Engineer: The target is an acyl-CoA thioesterase from Flavobacteriales: MKTHSNTPVEVRFSDIDMAGHVHNSRYLSYFEQARIDFMSEMTGEDWNWREKGIVLGRNEIDYITPIYLHDKIYIITKCDHVGNKSFTLSYELYKIVEDGDDILSTKGRSILVCMDFKTDESQELFEEWKEYLMASLESQ

The starting design is a 66-residue minibinder: RRAEFTVQAEGGVGVLEFAREMLAEVREEVRRDPTDAYMRTYEFFRRDKEDGRMNVVTIDVPYPDD

Where do they meet?

Analyst: The binder's second strand pairs with a target strand through backbone hydrogen bonds to target Gly57, Asn59, Ile61 and Tyr63. From the binder's first helix, Glu25 and Glu29 form salt bridges with target Arg58. All structures and substitution effects here are computed predictions, not measurements. Each mutant is built on and compared with the template, the best design so far.

Engineer: What does T41F/F44H do?

Analyst: Predicted affinity falls sharply. In the template, binder Thr41 hydrogen-bonds to and rests against target Tyr63, while binder Phe44 lies against target Arg58. Phenylalanine lacks threonine's hydroxyl, which may matter, but the mutant cannot be placed reliably, so its contacts are unknown.

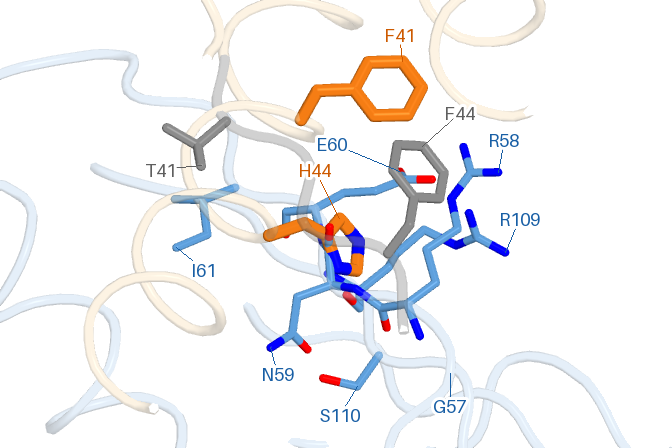
T41F/F44H overlaid on the template's pose, with old side chains gray, new ones orange and target residues, including Arg58 and Ile61, blue. Throughout, dashed lines are the polar contacts of just the one model drawn; the discussion ignores those that don't recur across predictions.

Engineer: And R40K/E43Q?

Analyst: Predicted affinity is higher, and this becomes the template. Binder Lys40 keeps arginine's salt bridge to target Asp62. Binder Gln43 keeps the hydrogen bonds to target Asn59 but loses contact with target Leu28. Removing a charge near an acidic target strand might help, though the contacts do not explain the gain.

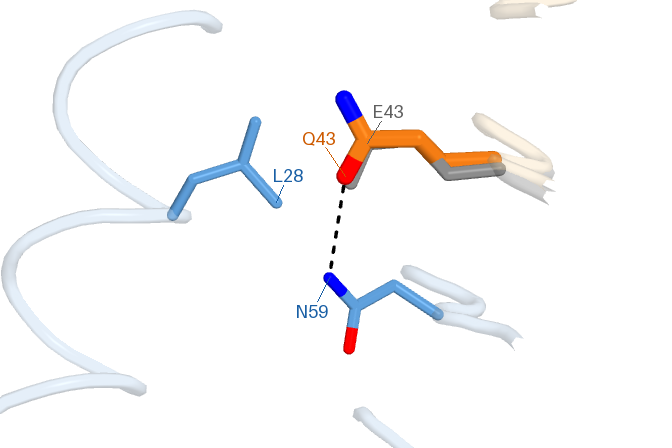
E43Q beside target Leu28 and Asn59.

Engineer: How does A37W/F45E fare?

Analyst: It scores far below the template. Binder Ala37, in a loop, sat against target Asp62, and binder Phe45 covered target Leu56 and Gly57. No dependable complex emerges; tryptophan's bulk or glutamate's charge on a nonpolar patch could be responsible.

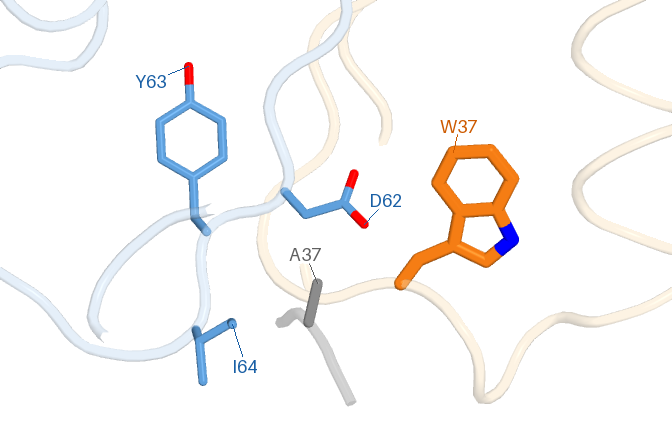
A37W overlaid on the template's pose, near target Asp62, Tyr63 and Ile64.

Engineer: What about Y38M/T41F?

Analyst: Predicted affinity is much lower, and the binder's placement is uncertain. Binder Tyr38 spread across target Tyr63, Ile64, Thr65 and Pro66, a surface methionine may cover poorly. T41F also recurs, but again with a partner, so neither can be singled out.

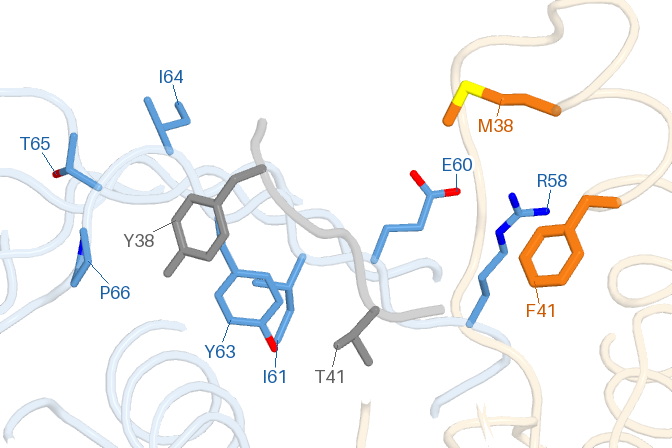
Y38M/T41F overlaid on the template's pose, near target Ile61, Tyr63 and Pro66.

Engineer: What happens with M39H/K40R/Q43E?

Analyst: It is expected to hurt. Binder His39 keeps methionine's backbone bond and packing with target Tyr63. The other substitutions restore the starting residues and the contact with target Leu28, so the loss may simply reflect undoing the earlier gain.

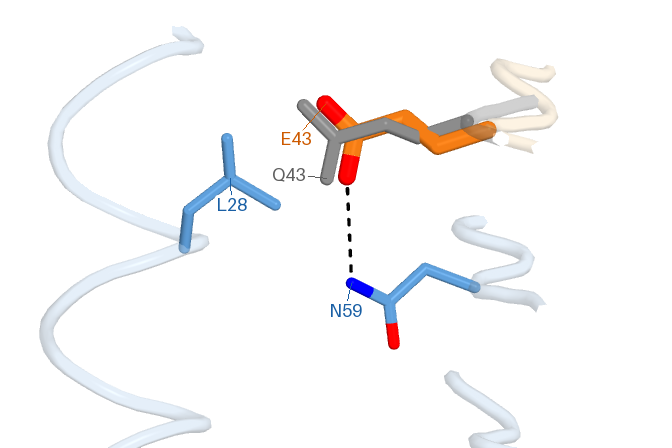
Q43E beside target Leu28 and Asn59.

Engineer: And K40H/Y42K/F44D?

Analyst: Predicted affinity falls steeply, with no trustworthy arrangement to inspect. These binder positions share one face of the strand, where they met target Asp62, Glu60 and Arg58, respectively. Lysine and aspartate offer complementary charges, but may not replace aromatic packing, and mostly neutral histidine probably weakens the salt bridge.

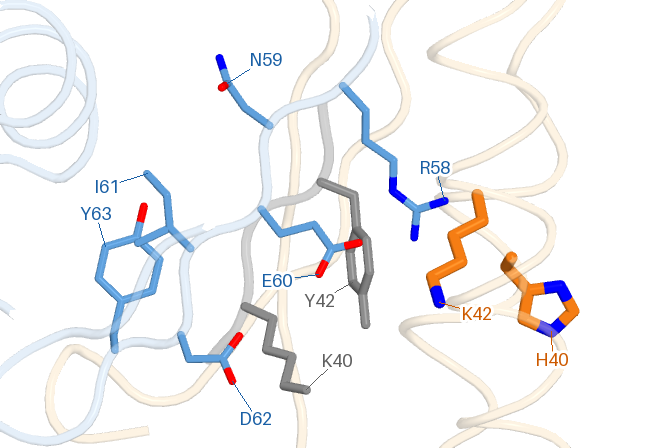
K40H/Y42K overlaid on the template's pose, near target Glu60 and Asp62.

Engineer: How about Y38F/M39Q/K40T?

Analyst: This scores far below the template and cannot be positioned with confidence. The binder loses the Tyr38 hydroxyl, the methionine against target Tyr63 and the charge facing target Asp62. Any of these could contribute.

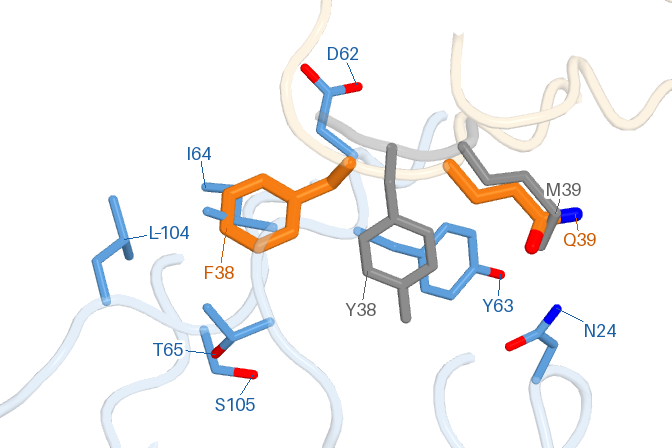
Y38F/M39Q overlaid on the template's pose, near target Asn24, Tyr63 and Ile64.

Engineer: What does K40M/T41M/Y42W give?

Analyst: Much lower predicted affinity. The methionines cannot reproduce the salt bridge to target Asp62 or the hydroxyl's bond to target Tyr63, and tryptophan adds bulk beside target Glu60. These are only possible causes, since the modelled complex is unreliable.

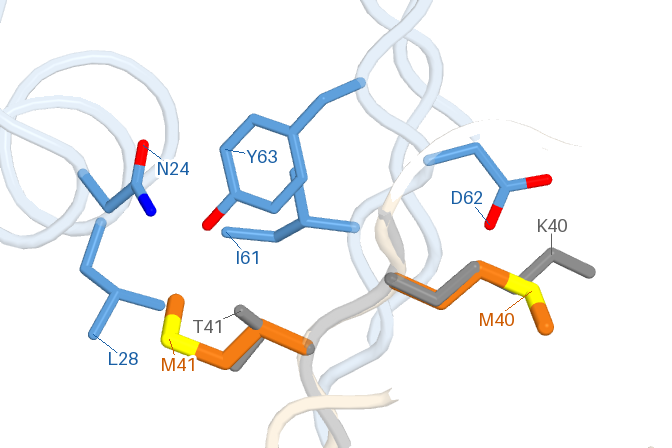
K40M/T41M overlaid on the template's pose, near target Ile61, Asp62 and Tyr63.

Engineer: And E29R/K40T/R47P?

Analyst: It is expected to hurt badly, and its docking is unresolved. The replaced binder residues formed salt bridges with target Arg58, Asp62 and Asp120, respectively. Besides giving up those pairings, the mutant may distort its strand, because proline lacks a backbone amide hydrogen.

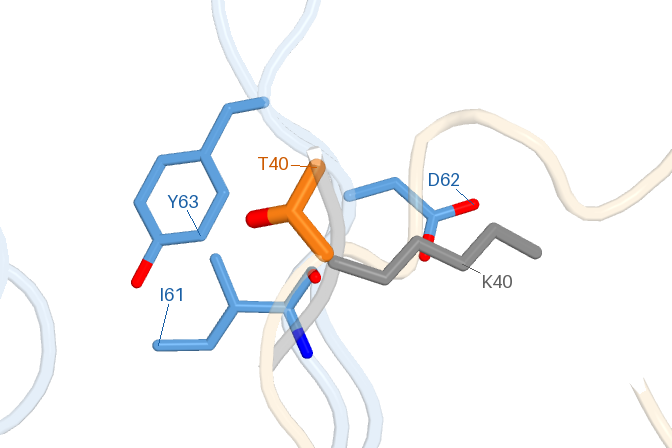
K40T overlaid on the template's pose, near target Ile61, Asp62 and Tyr63.

Engineer: What about Y42F/P62R/D66N?

Analyst: Predicted affinity rises, making this the new template. Binder Phe42 lies against target Glu60 as tyrosine did. Binder positions 62, in the third strand, and 66, at the chain's end, make no persistent target contact before or after. The contacts leave the gain unexplained; a change in folding or overall charge is possible.

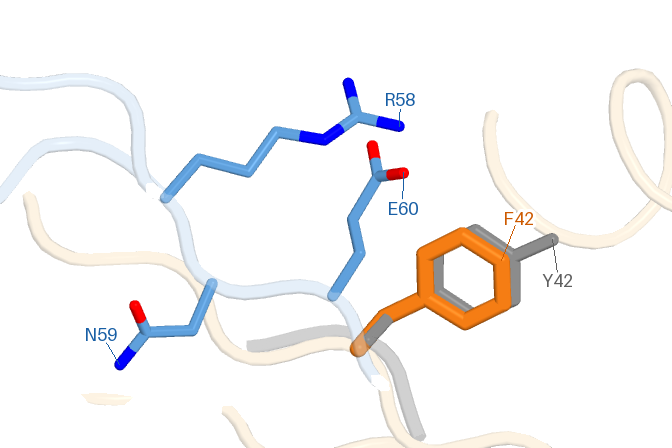
Y42F beside target Arg58, Asn59 and Glu60.

Engineer: How does F45S/R47G compare?

Analyst: Predicted affinity is lower. Binder Ser45 retains the backbone bond to target Gly57 but loses the ring's packing there and on target Leu56. Binder Gly47 gives up the salt bridge to target Asp120, and binder Gln43 loses its side-chain bond to target Asn59. Backbone pairing alone seems to hold this end less well.

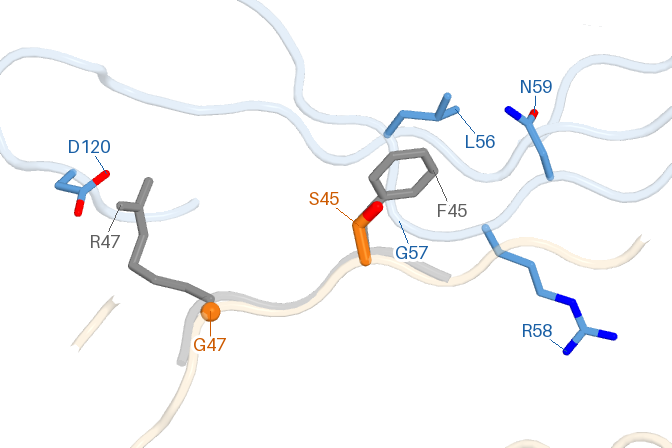
F45S/R47G beside target Leu56, Gly57 and Asp120.

Engineer: And D36G/A37E/M39Q?

Analyst: Predicted affinity drops a long way. Binder Gly36 loses a glancing contact with target Ile64, while binder Gln39 preserves the contacts with target Tyr63. Binder Glu37 touches more of the target than alanine did, but brings negative charge close to target Asp62. Repulsion is a plausible cause, as is a loop loosened by glycine.

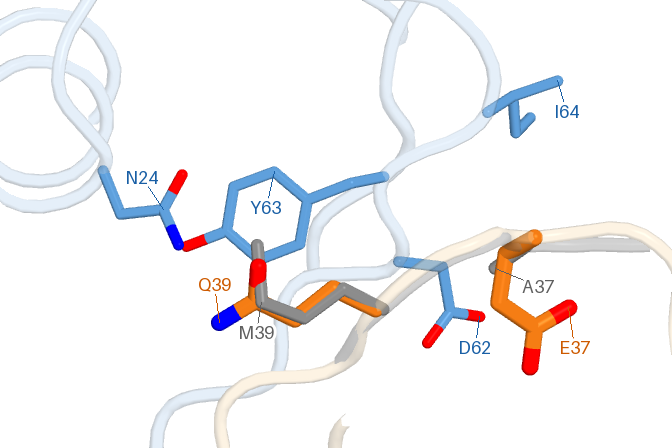
A37E/M39Q beside target Asn24, Asp62, Tyr63 and Ile64.

Engineer: What does E29K/K40R/R47K do?

Analyst: Predicted affinity is essentially unchanged. Binder Lys29 trades the salt bridge with target Arg58 for one with target Glu60, while approaching the like charge of target Arg109. Binder Arg40 bridges to target Asp62, which lysine only packs against in the current template, and binder Lys47 keeps the bridge to target Asp120. Binder Gln43 gains packing on target Leu28 and Asn59. Gains and losses may cancel, and the template stays.

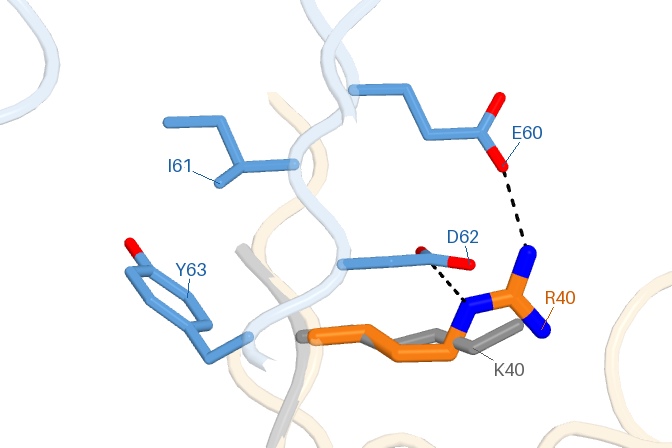
K40R beside target Glu60 and Asp62.

Engineer: How about T41W/Q43S/F45Q?

Analyst: It scores below the template. Binder Trp41 reaches target Leu28, Asn59 and Ile61 but abandons target Tyr63. Binder Ser43 loses the side-chain bond to target Asn59. Binder Gln45 touches target Leu56 and bonds to its backbone, but no longer packs against target Gly57. The strands stay paired, yet the new contacts apparently do not repay the lost ones.

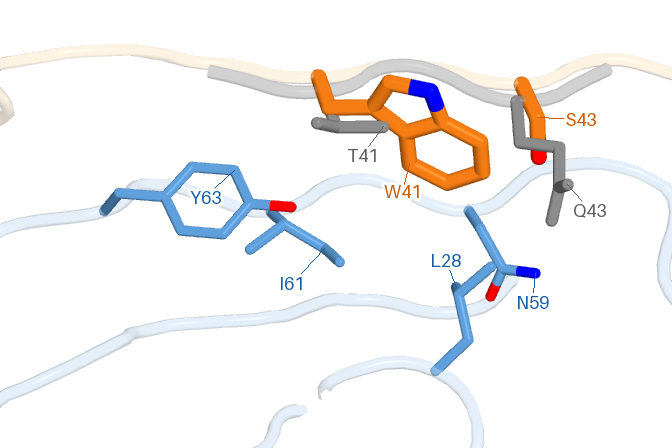
T41W/Q43S beside target Leu28, Asn59, Ile61 and Tyr63.

Engineer: And T35N/Y38L/M39V?

Analyst: Predicted affinity is far lower. Binder Asn35 turns a marginal loop contact with target Asp62 into a hydrogen bond, and binder Val39 maintains the contacts with target Tyr63. Binder Leu38 keeps its backbone bond but packs only against target Ile64. Losing tyrosine's broad coverage is the likeliest cause, though it is not isolated.

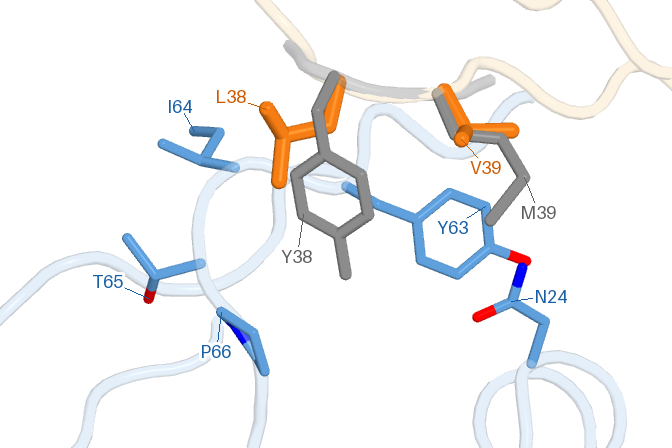
Y38L/M39V beside target Tyr63, Ile64, Thr65 and Pro66.

Engineer: What happens with M39Q/F42Y?

Analyst: It scores about level with the template, which is retained. Contacts with target Tyr63 and Glu60 persist, and binder Gln43 gains one with target Leu28. This suggests that M39Q was not the main problem in earlier mutants, and that the hydroxyl at binder position 42 matters little, unless the two effects offset each other.

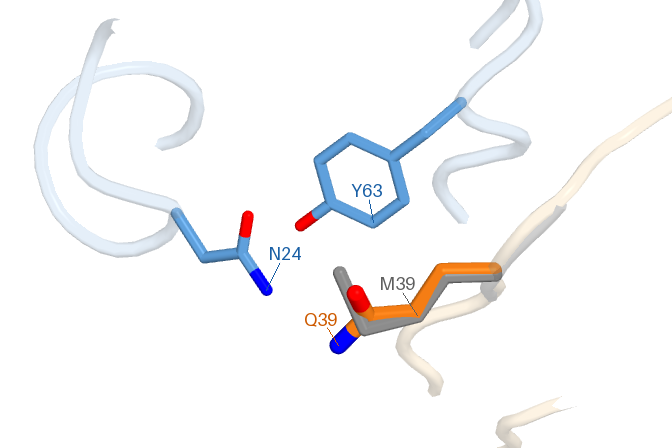
M39Q beside target Asn24 and Tyr63.

Engineer: And E29V/Q43M?

Analyst: Predicted affinity holds roughly steady, so the template stays. Binder Val29 loses both the attraction to target Arg58 and the likely repulsion from target Glu60. Binder Met43 keeps its backbone bond and exchanges a side-chain hydrogen bond for packing against target Leu28 and Asn59. Each trade may be nearly even.

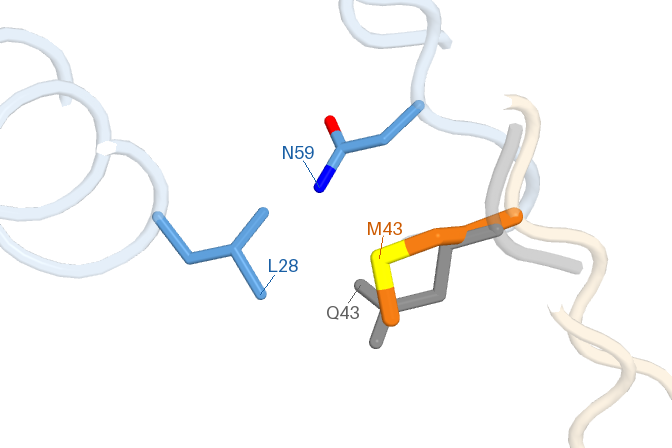
Q43M beside target Leu28 and Asn59.

Engineer: Which design is best overall?

Analyst: The one carrying R40K/Y42F/E43Q/P62R/D66N: RRAEFTVQAEGGVGVLEFAREMLAEVREEVRRDPTDAYMKTFQFFRRDKEDGRMNVVTIDVRYPDN

Its predicted affinity is far higher than the starting design's, and its interface is modelled with confidence.

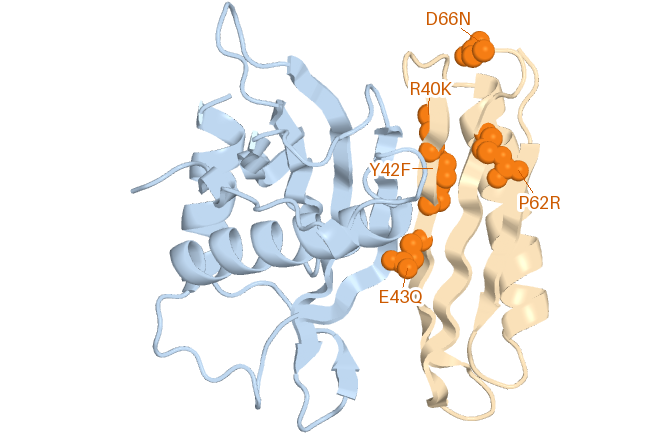
The final complex, with the target pale blue, the binder pale orange and side chains that differ from the start as orange spheres.

Engineer: What does this target want from a binder?

Analyst: The predictions favor a strand paired with the target backbone from Gly57 to Tyr63, with aromatic packing toward both ends: binder Tyr38 across target Tyr63 to Pro66, and binder Phe45 over target Leu56 and Gly57. Between them, they favor binder Thr41, whose small hydroxyl-bearing side chain meets target Tyr63. On the strand's other face, they favor a positive residue at binder position 40 and rings at 42 and 44, opposite target Asp62, Glu60 and Arg58. Arginine or lysine at binder position 47 pairs with target Asp120.

Binder positions 29, 39 and 43 appear more tolerant, with methionine or glutamine acceptable at the latter two. Binder Arg62 and Asn66 accompany a gain without an evident interface role.

The predictions argue against replacing the interface rings with smaller or polar residues, enlarging binder Thr41, removing the positive charges at binder positions 40 and 47, or putting an acid beside target Asp62. Because every mutant combines substitutions, these single-position preferences remain inferences.